# Antibody Fv mutants against a Streptomyces DSBA-like protein

The target was a DSBA-like thioredoxin domain-containing protein from Streptomyces, possibly a single domain of it. The site combined one face of a helix, the loop following it, the N-terminal strand and residues near the C-terminus.

Target sequence: MFAEFAVISLARPRPFREPECMPSGMGWRRWVRQALPRRTARTCCWYHGGDWHAVSAMALDVLNRAWAQGIAAEDMEEFAVAHAAAAGADRWQSEALATLFSVSDAIQPASESGYVNGQHRSQAMLEAGVRRTVVLWIVPAT

The binder was an antibody Fv, made of the variable domains of a heavy chain (HC) and a light chain (LC).

Starting sequences: VH: QVQLQESGPGLVKPSQTLSLTCSFSGFDSDIPDVWVGWIRQPSGKGLEWLAHISLQGDASYNPSLKSRLTISKDTSKNQVSLKITSVTAADTAVYFCARNTLTIHAIDSWGQGTLVTVSS VL: DIQMTQSTSSLSASVGDRVTITCRASQSVDVYLNWYQQKPGKAVKLLIYWASILHSGVPSRFSGSGSGTDYTLTISSLQQEDFATYFCQQDLRGRATFGQGTKLEIK

Predicted complex (target, then binder):
Amino acid sequence: MFAEFAVISLARPRPFREPECMPSGMGWRRWVRQALPRRTARTCCWYHGGDWHAVSAMALDVLNRAWAQGIAAEDMEEFAVAHAAAAGADRWQSEALATLFSVSDAIQPASESGYVNGQHRSQAMLEAGVRRTVVLWIVPAT
Amino acid sequence: QVQLQESGPGLVKPSQTLSLTCSFSGFDSDIPDVWVGWIRQPSGKGLEWLAHISLQGDASYNPSLKSRLTISKDTSKNQVSLKITSVTAADTAVYFCARNTLTIHAIDSWGQGTLVTVSS
Amino acid sequence: DIQMTQSTSSLSASVGDRVTITCRASQSVDVYLNWYQQKPGKAVKLLIYWASILHSGVPSRFSGSGSGTDYTLTISSLQQEDFATYFCQQDLRGRATFGQGTKLEIK
Repeated sequence: MFAEFAVISLARPRPFREPECMPSGMGWRRWVRQALPRRTARTCCWYHGGDWHAVSAMALDVLNRAWAQGIAAEDMEEFAVAHAAAAGADRWQSEALATLFSVSDAIQPASESGYVNGQHRSQAMLEAGVRRTVVLWIVPAT
Repeated sequence: QVQLQESGPGLVKPSQTLSLTCSFSGFDSDIPDVWVGWIRQPSGKGLEWLAHISLQGDASYNPSLKSRLTISKDTSKNQVSLKITSVTAADTAVYFCARNTLTIHAIDSWGQGTLVTVSS
Repeated sequence: DIQMTQSTSSLSASVGDRVTITCRASQSVDVYLNWYQQKPGKAVKLLIYWASILHSGVPSRFSGSGSGTDYTLTISSLQQEDFATYFCQQDLRGRATFGQGTKLEIK
């Protein structure tokens, strides 16, 4: 199920791609980024290539609208892409939003200890000072 | 902390409209995706979800009852209201106000409930 | 749409017993299942959300498990204050449905 999360409450990201612009071990300094965010797009990698605040706002709106309409998890990516198109989102924003609502690509926290998926997007959101985002919460079978 | 208080008529005649109001307080401003809604319980029976509305205005209704239900909000008064048209004895129940969040997708706060009896 | 079934309507046990309450969904709810406690004259309380996560302030003797269609609530050592009716609830698509409830009576 897709759920709203505070970005600061997600486990510490440990990105393994793009080491020059996403260094591992940023950990405790992430609260500094929430106070002094980097909001401008960069050209160093895809994860820094757009406005994560705009994407987060659209993601939260999608989550509420989908909840009102009873949209199944497997249909959320298509629903989100349609919402982005209606809202006039640019190509990067539409791509980023689609990844947040893809069952295979979504940010997917592990219970208390880390990530199943989404460390690089979580890092980029944290650096941008994004406060809230959408995750996919799937609890493994016993 | 979070408080939900139901207000209702107690007694309603068949065919009339039942109006319920929930007054709420103590919501954390850091949780923007809050939904307030209504659940009812006929005597000795299970719980039935009726409707909920986000404080931003998105609403959802139980499909089996949708034609008779209207949920609305008044954020200036911290109130959510439910109307049920054309009531019958089957609408006699305890009515609960309930808070849901999209952080956990669960009802984390319930009111004490208010009894509504539909009788001539 | 998704129907929840609690096959046991009432259950008697003694203080100190281990009690298990079951819930079955008509289709998979992917662990998006909640448990609530209702006592007469009291507000309903959330016990467990997402099948197994204990809500804040709930005693550790309560636990939940299950996946897909079959879920359980377990009380490891029953206490007198646990006399109540217990409901399961799915919330997969924002159209909540509840089980019929299981009334737990303490001998």

All structures and effects on binding came from computation, and none was measured. Numbering is sequential along each chain and follows no antibody scheme. Each mutant was made from, and compared with, the best design up to that point, called the reference.

## CDR-L1, CDR-H2 and CDR-L3

LC V31Y put a large aromatic ring in CDR-L1, where valine had rested against target Val139. The mutant ranked worse, and the starting design remained the reference. It could not be placed on the target with confidence, so crowding by the ring was only a possible explanation.

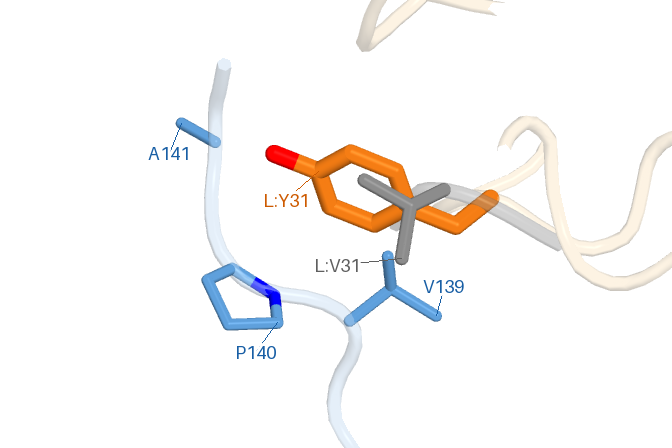
LC V31Y near target Val139, Pro140 and Ala141, with the old side chain in gray, the new one in orange and target residues in blue. Each close-up shows one of several predicted models, with close polar atoms joined by dashes; the discussion ignores those that don't recur across predictions.

HC S60A removed the hydroxyl from a CDR-H2 serine that lay against Ala68 of the target helix. This ranked better and became the reference. Alanine kept the same contact, and its methyl group was probably a better match than a polar hydroxyl for the small, nonpolar target side chain.

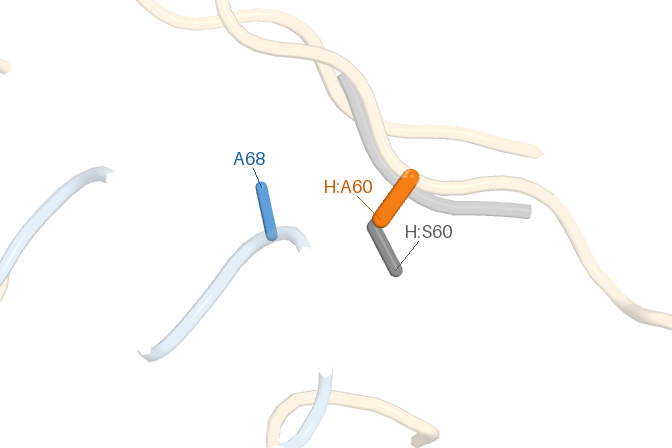
HC S60A beside target Ala68.

LC A96L enlarged a CDR-L3 alanine that had no consistent contact with the target. The mutation was expected to hurt binding and was dropped. Leucine only grazed target Trp67, perhaps burying too little surface to repay the cost of fitting it in.

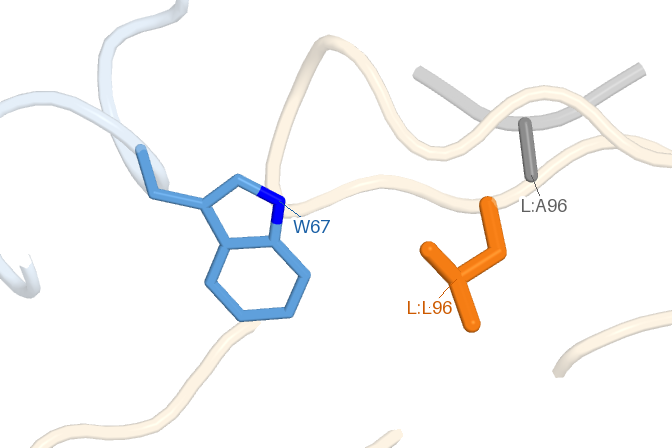
LC A96L with target Trp67.

LC V31G removed the valine side chain that had touched target Val139. The mutant ranked better, so the glycine was carried forward along with HC S60A. Glycine itself hardly reached Val139, but neighbouring LC Tyr32 now packed against that residue. Together with the tyrosine result, this suggested that less bulk at position 31 let the loop settle more favorably on the target.

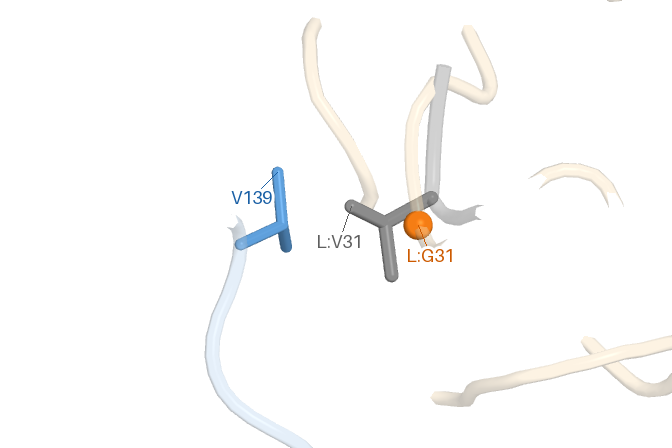
LC V31G next to target Val139.

## The heavy chain around target Trp67

HC N100L exchanged a CDR-H3 asparagine, which just brushed target Trp67, for a nonpolar residue of similar size. It ranked worse and was not kept. Leucine did pack against Trp67, but HC Thr103 lost its contact with target Glu4. The added hydrophobic contact may have come at the expense of the fit elsewhere in the loop.

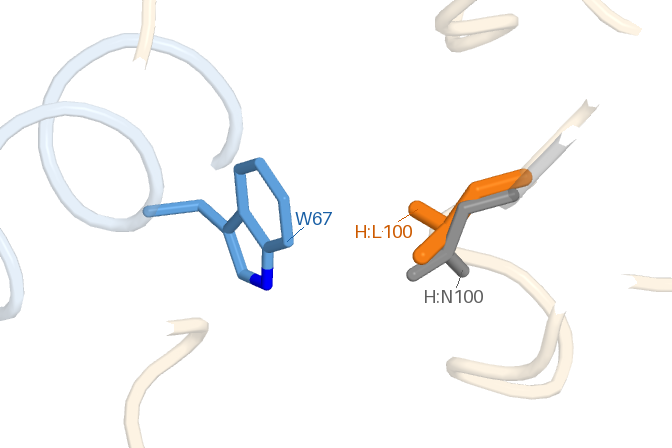
HC N100L with target Trp67.

HC H105Y changed a CDR-H3 histidine that touched target Met1, Ala3 and Trp67 and hydrogen-bonded to the backbone of target Phe2. The mutant ranked far worse, and histidine stayed. Tyrosine preserved all those interactions and added packing against Phe2, so the contacts did not explain the drop.

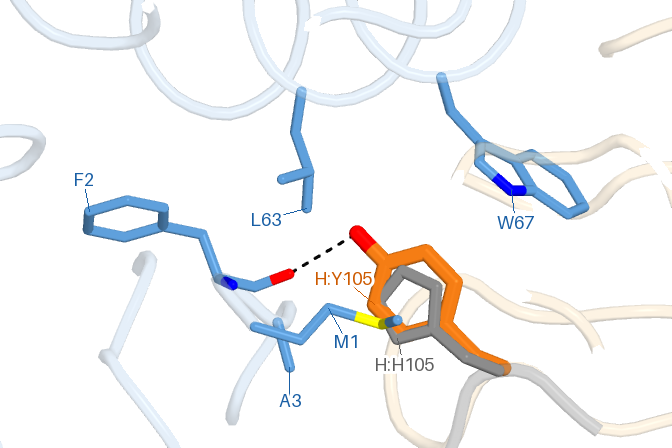
HC H105Y among target Met1, Phe2, Ala3, Leu63 and Trp67.

HC W35V shrank a CDR-H1 tryptophan that lay across target Asn64, Trp67 and Ala68 and formed a hydrogen bond to Asn64. This was expected to hurt, and the reference stood. Valine still touched Trp67 and Ala68 but no longer reached Asn64, and the binder shifted on the target. HC Asp58 gained a salt bridge to target Arg65 and a hydrogen bond to target Gln69, while HC His52 traded packing on Trp67 for a hydrogen bond to the Ala68 backbone. CDR-H1 also lost packing against target Glu4 and Arg132. The broad indole probably anchored the original orientation in a way the new polar contacts could not replace.

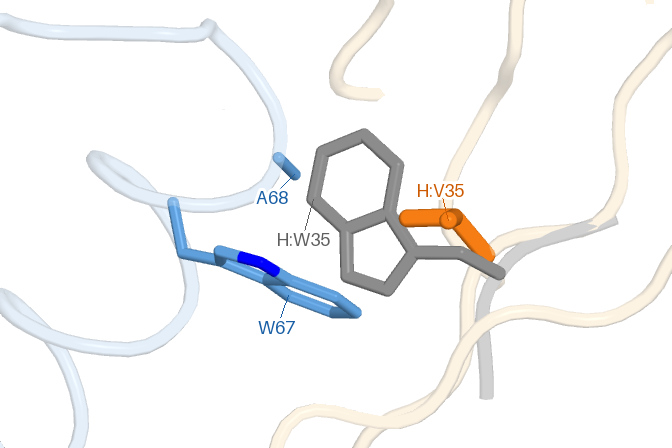
HC W35V with target Trp67 and Ala68, the old binder superposed on the new pose.

HC L102V shortened a CDR-H3 leucine that sat against target Leu63, Asn64 and Trp67 while its backbone hydrogen-bonded to that of target Glu4. The result ranked far worse and was discarded. Valine retained the helix contacts but lost the backbone bond, and CDR-H1 gave up contacts with target Glu4, Asn64 and Arg132. New interactions elsewhere, with target Arg65, Trp67 and Val139, did not compensate. A short, beta-branched side chain may have been unable to fit the helix while holding its backbone against the strand.

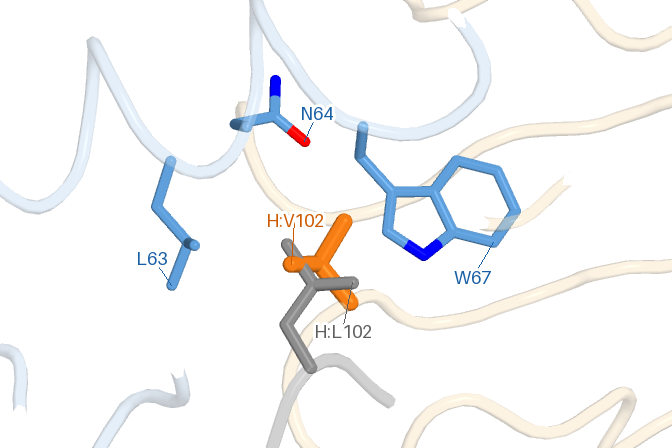
HC L102V against target Leu63, Asn64 and Trp67.

## The end of the target helix and the following loop

LC R93G stripped the side chain from a CDR-L3 arginine that lay along target Gly70 and Ala72. It was expected to hurt considerably, so arginine was retained. Glycine made only faint contact with target Trp67 and Gly70. Both HC His105 and LC Asp91 came away from Trp67, and HC Pro32 from target Arg132, although LC Ile53 gained contact with target Trp137. Lost packing and a more flexible loop may both have contributed.

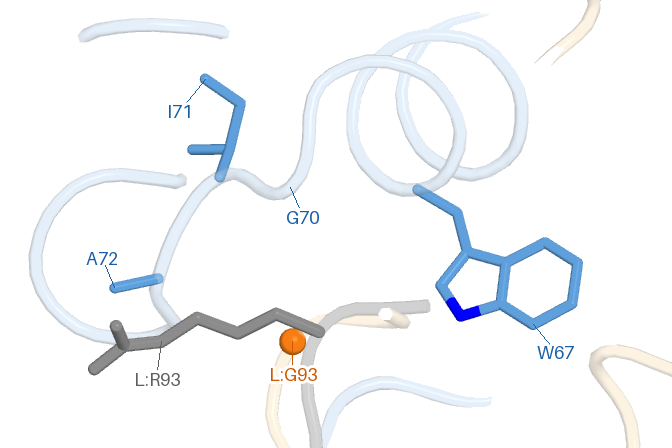
LC R93G with target Trp67, Gly70, Ile71 and Ala72.

HC A60M placed a long side chain where alanine had met target Ala68. The mutant ranked far worse, leaving alanine in place. Methionine packed on target Trp67 instead, and HC Asp58 formed a salt bridge with target Arg65, but HC Asp33 lost its hold on target Asn64 and HC Pro32 left target Arg132. Across serine, alanine and methionine, the position appeared to favor a residue that was small as well as nonpolar.

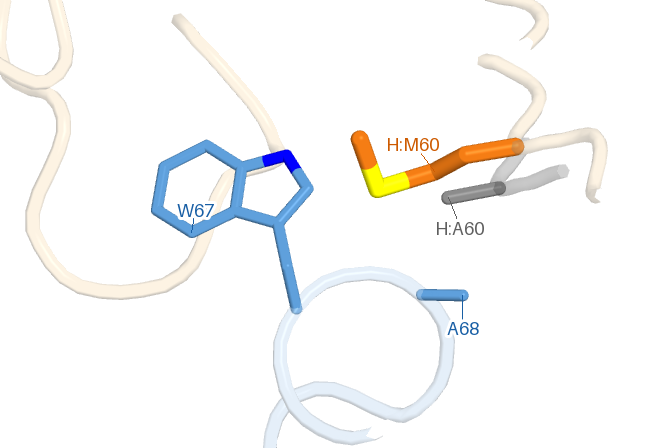
HC A60M beside target Trp67 and Ala68.

HC D58P replaced a CDR-H2 aspartate that touched target Arg65 but also sat near the like charge of target Asp61. Proline ranked far worse and was rejected. No reliable binding pose emerged. Losing the negative charge beside Arg65 was one plausible cause, and proline's restricted backbone was another.

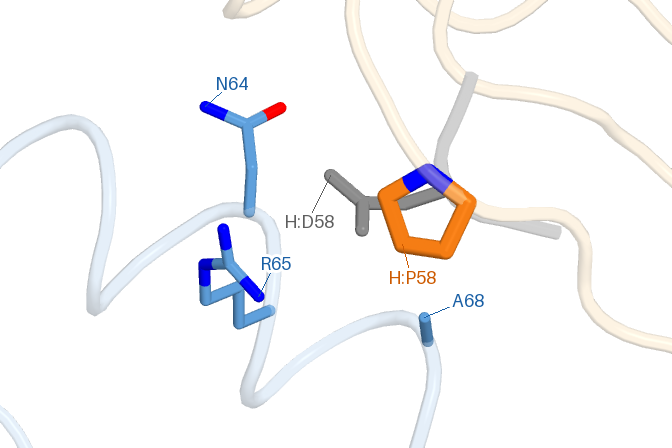
HC D58P overlaid on the earlier design's pose, with target Asn64, Arg65 and Ala68.

HC D58N swapped the same aspartate, near target Asp61 and Arg65, for its neutral amide counterpart. This too ranked far worse, and aspartate remained. Again the complex could not be modelled with confidence. Because asparagine keeps nearly the same shape, the pair of results suggested that attraction to Arg65 mattered more than repulsion from Asp61.

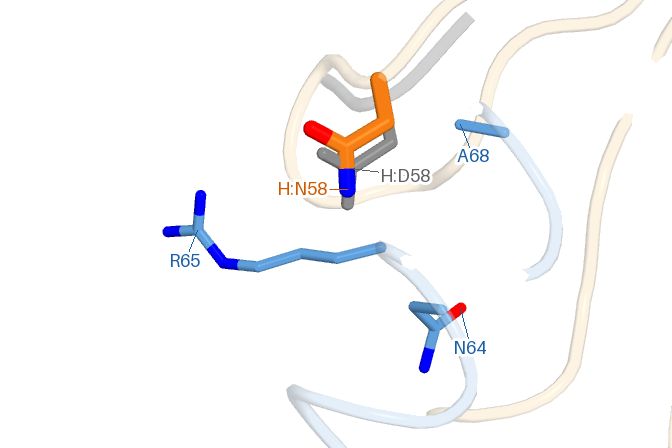
HC D58N overlaid on the earlier design's pose, with target Asn64, Arg65 and Ala68.

## The N-terminal strand and the adjoining helix face

HC L102F introduced an aromatic ring at the leucine that linked the backbone of target Glu4 with target Leu63, Asn64 and Trp67. The mutation was expected to hurt badly and was set aside. The prediction gave no dependable pose to inspect. With both a smaller and a larger hydrophobic residue disfavored, leucine's particular shape seemed to matter.

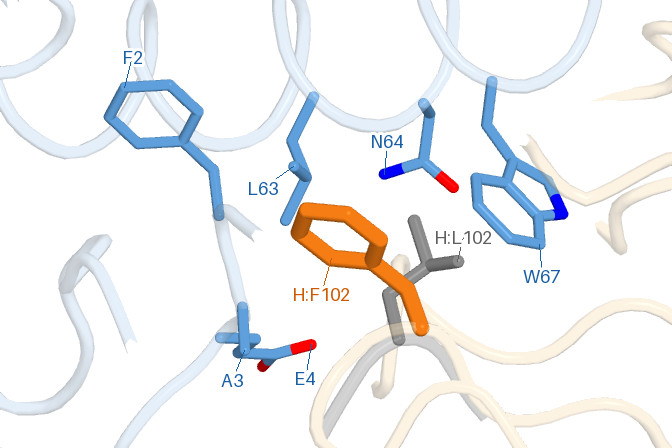
HC L102F overlaid on the earlier design's pose, with target Phe2, Ala3, Glu4, Leu63, Asn64 and Trp67.

HC D33S altered a CDR-H1 aspartate that packed against target Glu4 and Asn64, hydrogen-bonding to Asn64 while lying close to the negative charge of Glu4. The mutant ranked better and took over as the reference. Serine kept the bond to Asn64 and the packing on Glu4, and it added hydrogen bonds to Glu4 through both its side chain and its backbone. The likely benefit was that a repelling carboxylate had given way to a hydrogen-bond donor.

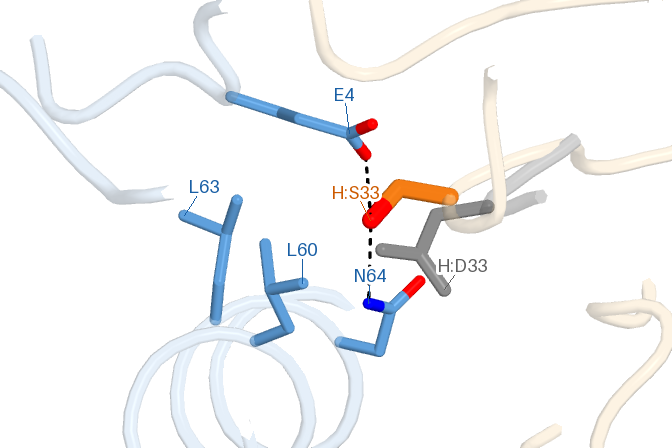
HC D33S among target Glu4, Leu60, Leu63 and Asn64.

HC H105I put an aliphatic residue in place of the histidine, which in this reference touched target Met1 and Trp67 and bonded to the backbone of target Phe2. It ranked far worse and was not adopted. Its placement on the target was uncertain, but an isoleucine side chain cannot form a hydrogen bond, which may have been part of the cost.

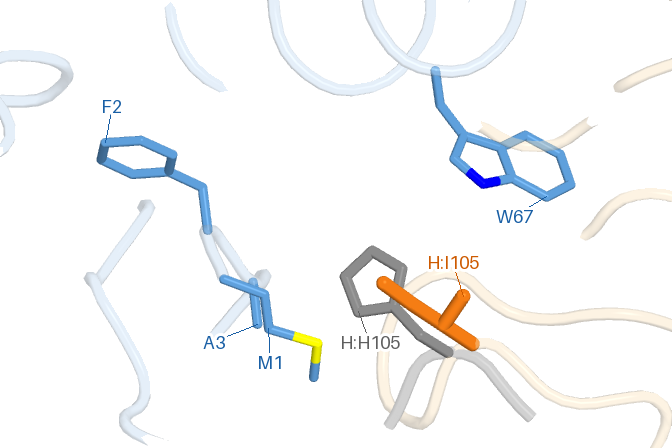
HC H105I with target Met1, Phe2, Ala3 and Trp67.

HC H105V substituted a smaller branched residue for that histidine, at its contacts with target Met1, Phe2 and Trp67. Valine was also expected to hurt greatly, so the reference was unchanged. Only the Met1 contact survived, and HC Asp58 lost its packing on target Arg65. The missing hydrogen bond could not account for every result here, since tyrosine had kept it. Histidine's combination of a compact ring and polarity may have been what suited the site.

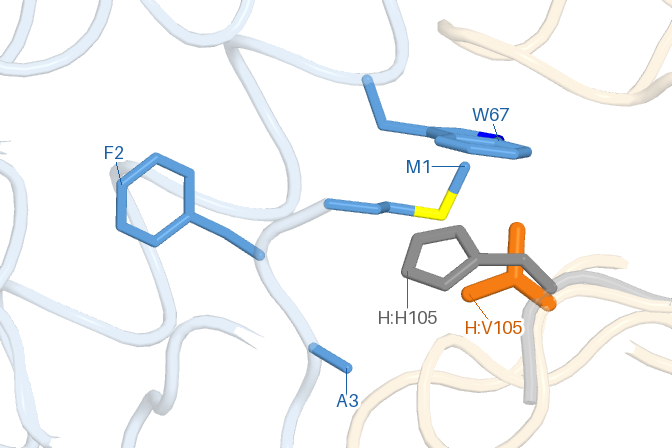
HC H105V with target Met1, Phe2, Ala3 and Trp67.

LC D91N neutralized a CDR-L3 aspartate that lay against target Trp67. The mutation was expected to help and was kept. Asparagine engaged Trp67 through a backbone hydrogen bond. Elsewhere, HC Asp58 formed a salt bridge with target Arg65, HC Asn100 packed on Trp67 and LC Ser65 reached target Thr142. Meanwhile, HC Ala60 lost contact with target Ala68, and HC His105 with target Met1 and Trp67. A neutral amide was probably cheaper to bury beside the indole than a carboxylate, though the wider rearrangement left the cause uncertain.

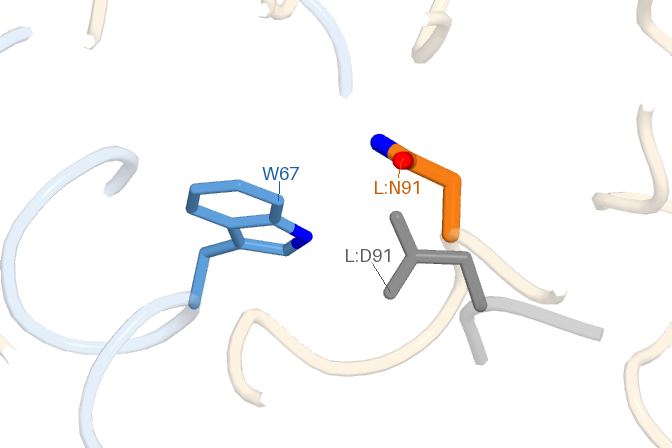
LC D91N beside target Trp67.

## The whole interface

The best design carried HC D33S and S60A together with LC V31G and D91N. It ranked far better than the start, and its interface was predicted with confidence.

Final sequences: VH: QVQLQESGPGLVKPSQTLSLTCSFSGFDSDIPSVWVGWIRQPSGKGLEWLAHISLQGDAAYNPSLKSRLTISKDTSKNQVSLKITSVTAADTAVYFCARNTLTIHAIDSWGQGTLVTVSS VL: DIQMTQSTSSLSASVGDRVTITCRASQSVDGYLNWYQQKPGKAVKLLIYWASILHSGVPSRFSGSGSGTDYTLTISSLQQEDFATYFCQQNLRGRATFGQGTKLEIK

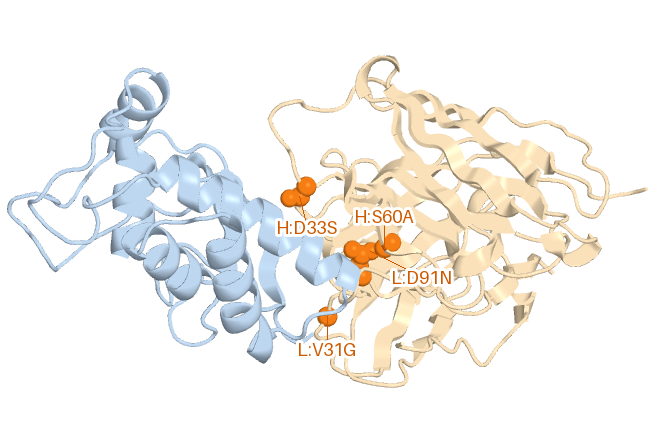
The final complex, with the target in pale blue, the binder in pale orange and side chains that differ from the start as orange spheres.

The predictions favored a binder that gripped the target helix around Asn64 and Trp67 while hydrogen-bonding to the N-terminal strand. That called for a broad aromatic at HC Trp35, a leucine spanning helix and strand at HC Leu102, and a compact polar ring at HC His105. The long side chain of LC Arg93 was preferred over glycine along the target loop at Gly70 to Ala72.

Charge preferences were local. An acidic residue was favored at HC 58 beside target Arg65, whereas neutral polar residues ranked better at HC 33, facing target Glu4, and at LC 91, beside target Trp67. Small residues suited HC 60, LC 31 and LC 96. The predictions argued against adding bulk at those small positions, replacing polar HC Asn100 with leucine, or reshaping HC Leu102 and His105. Extra hydrophobic contact with target Trp67 was not in itself enough to improve a design's rank.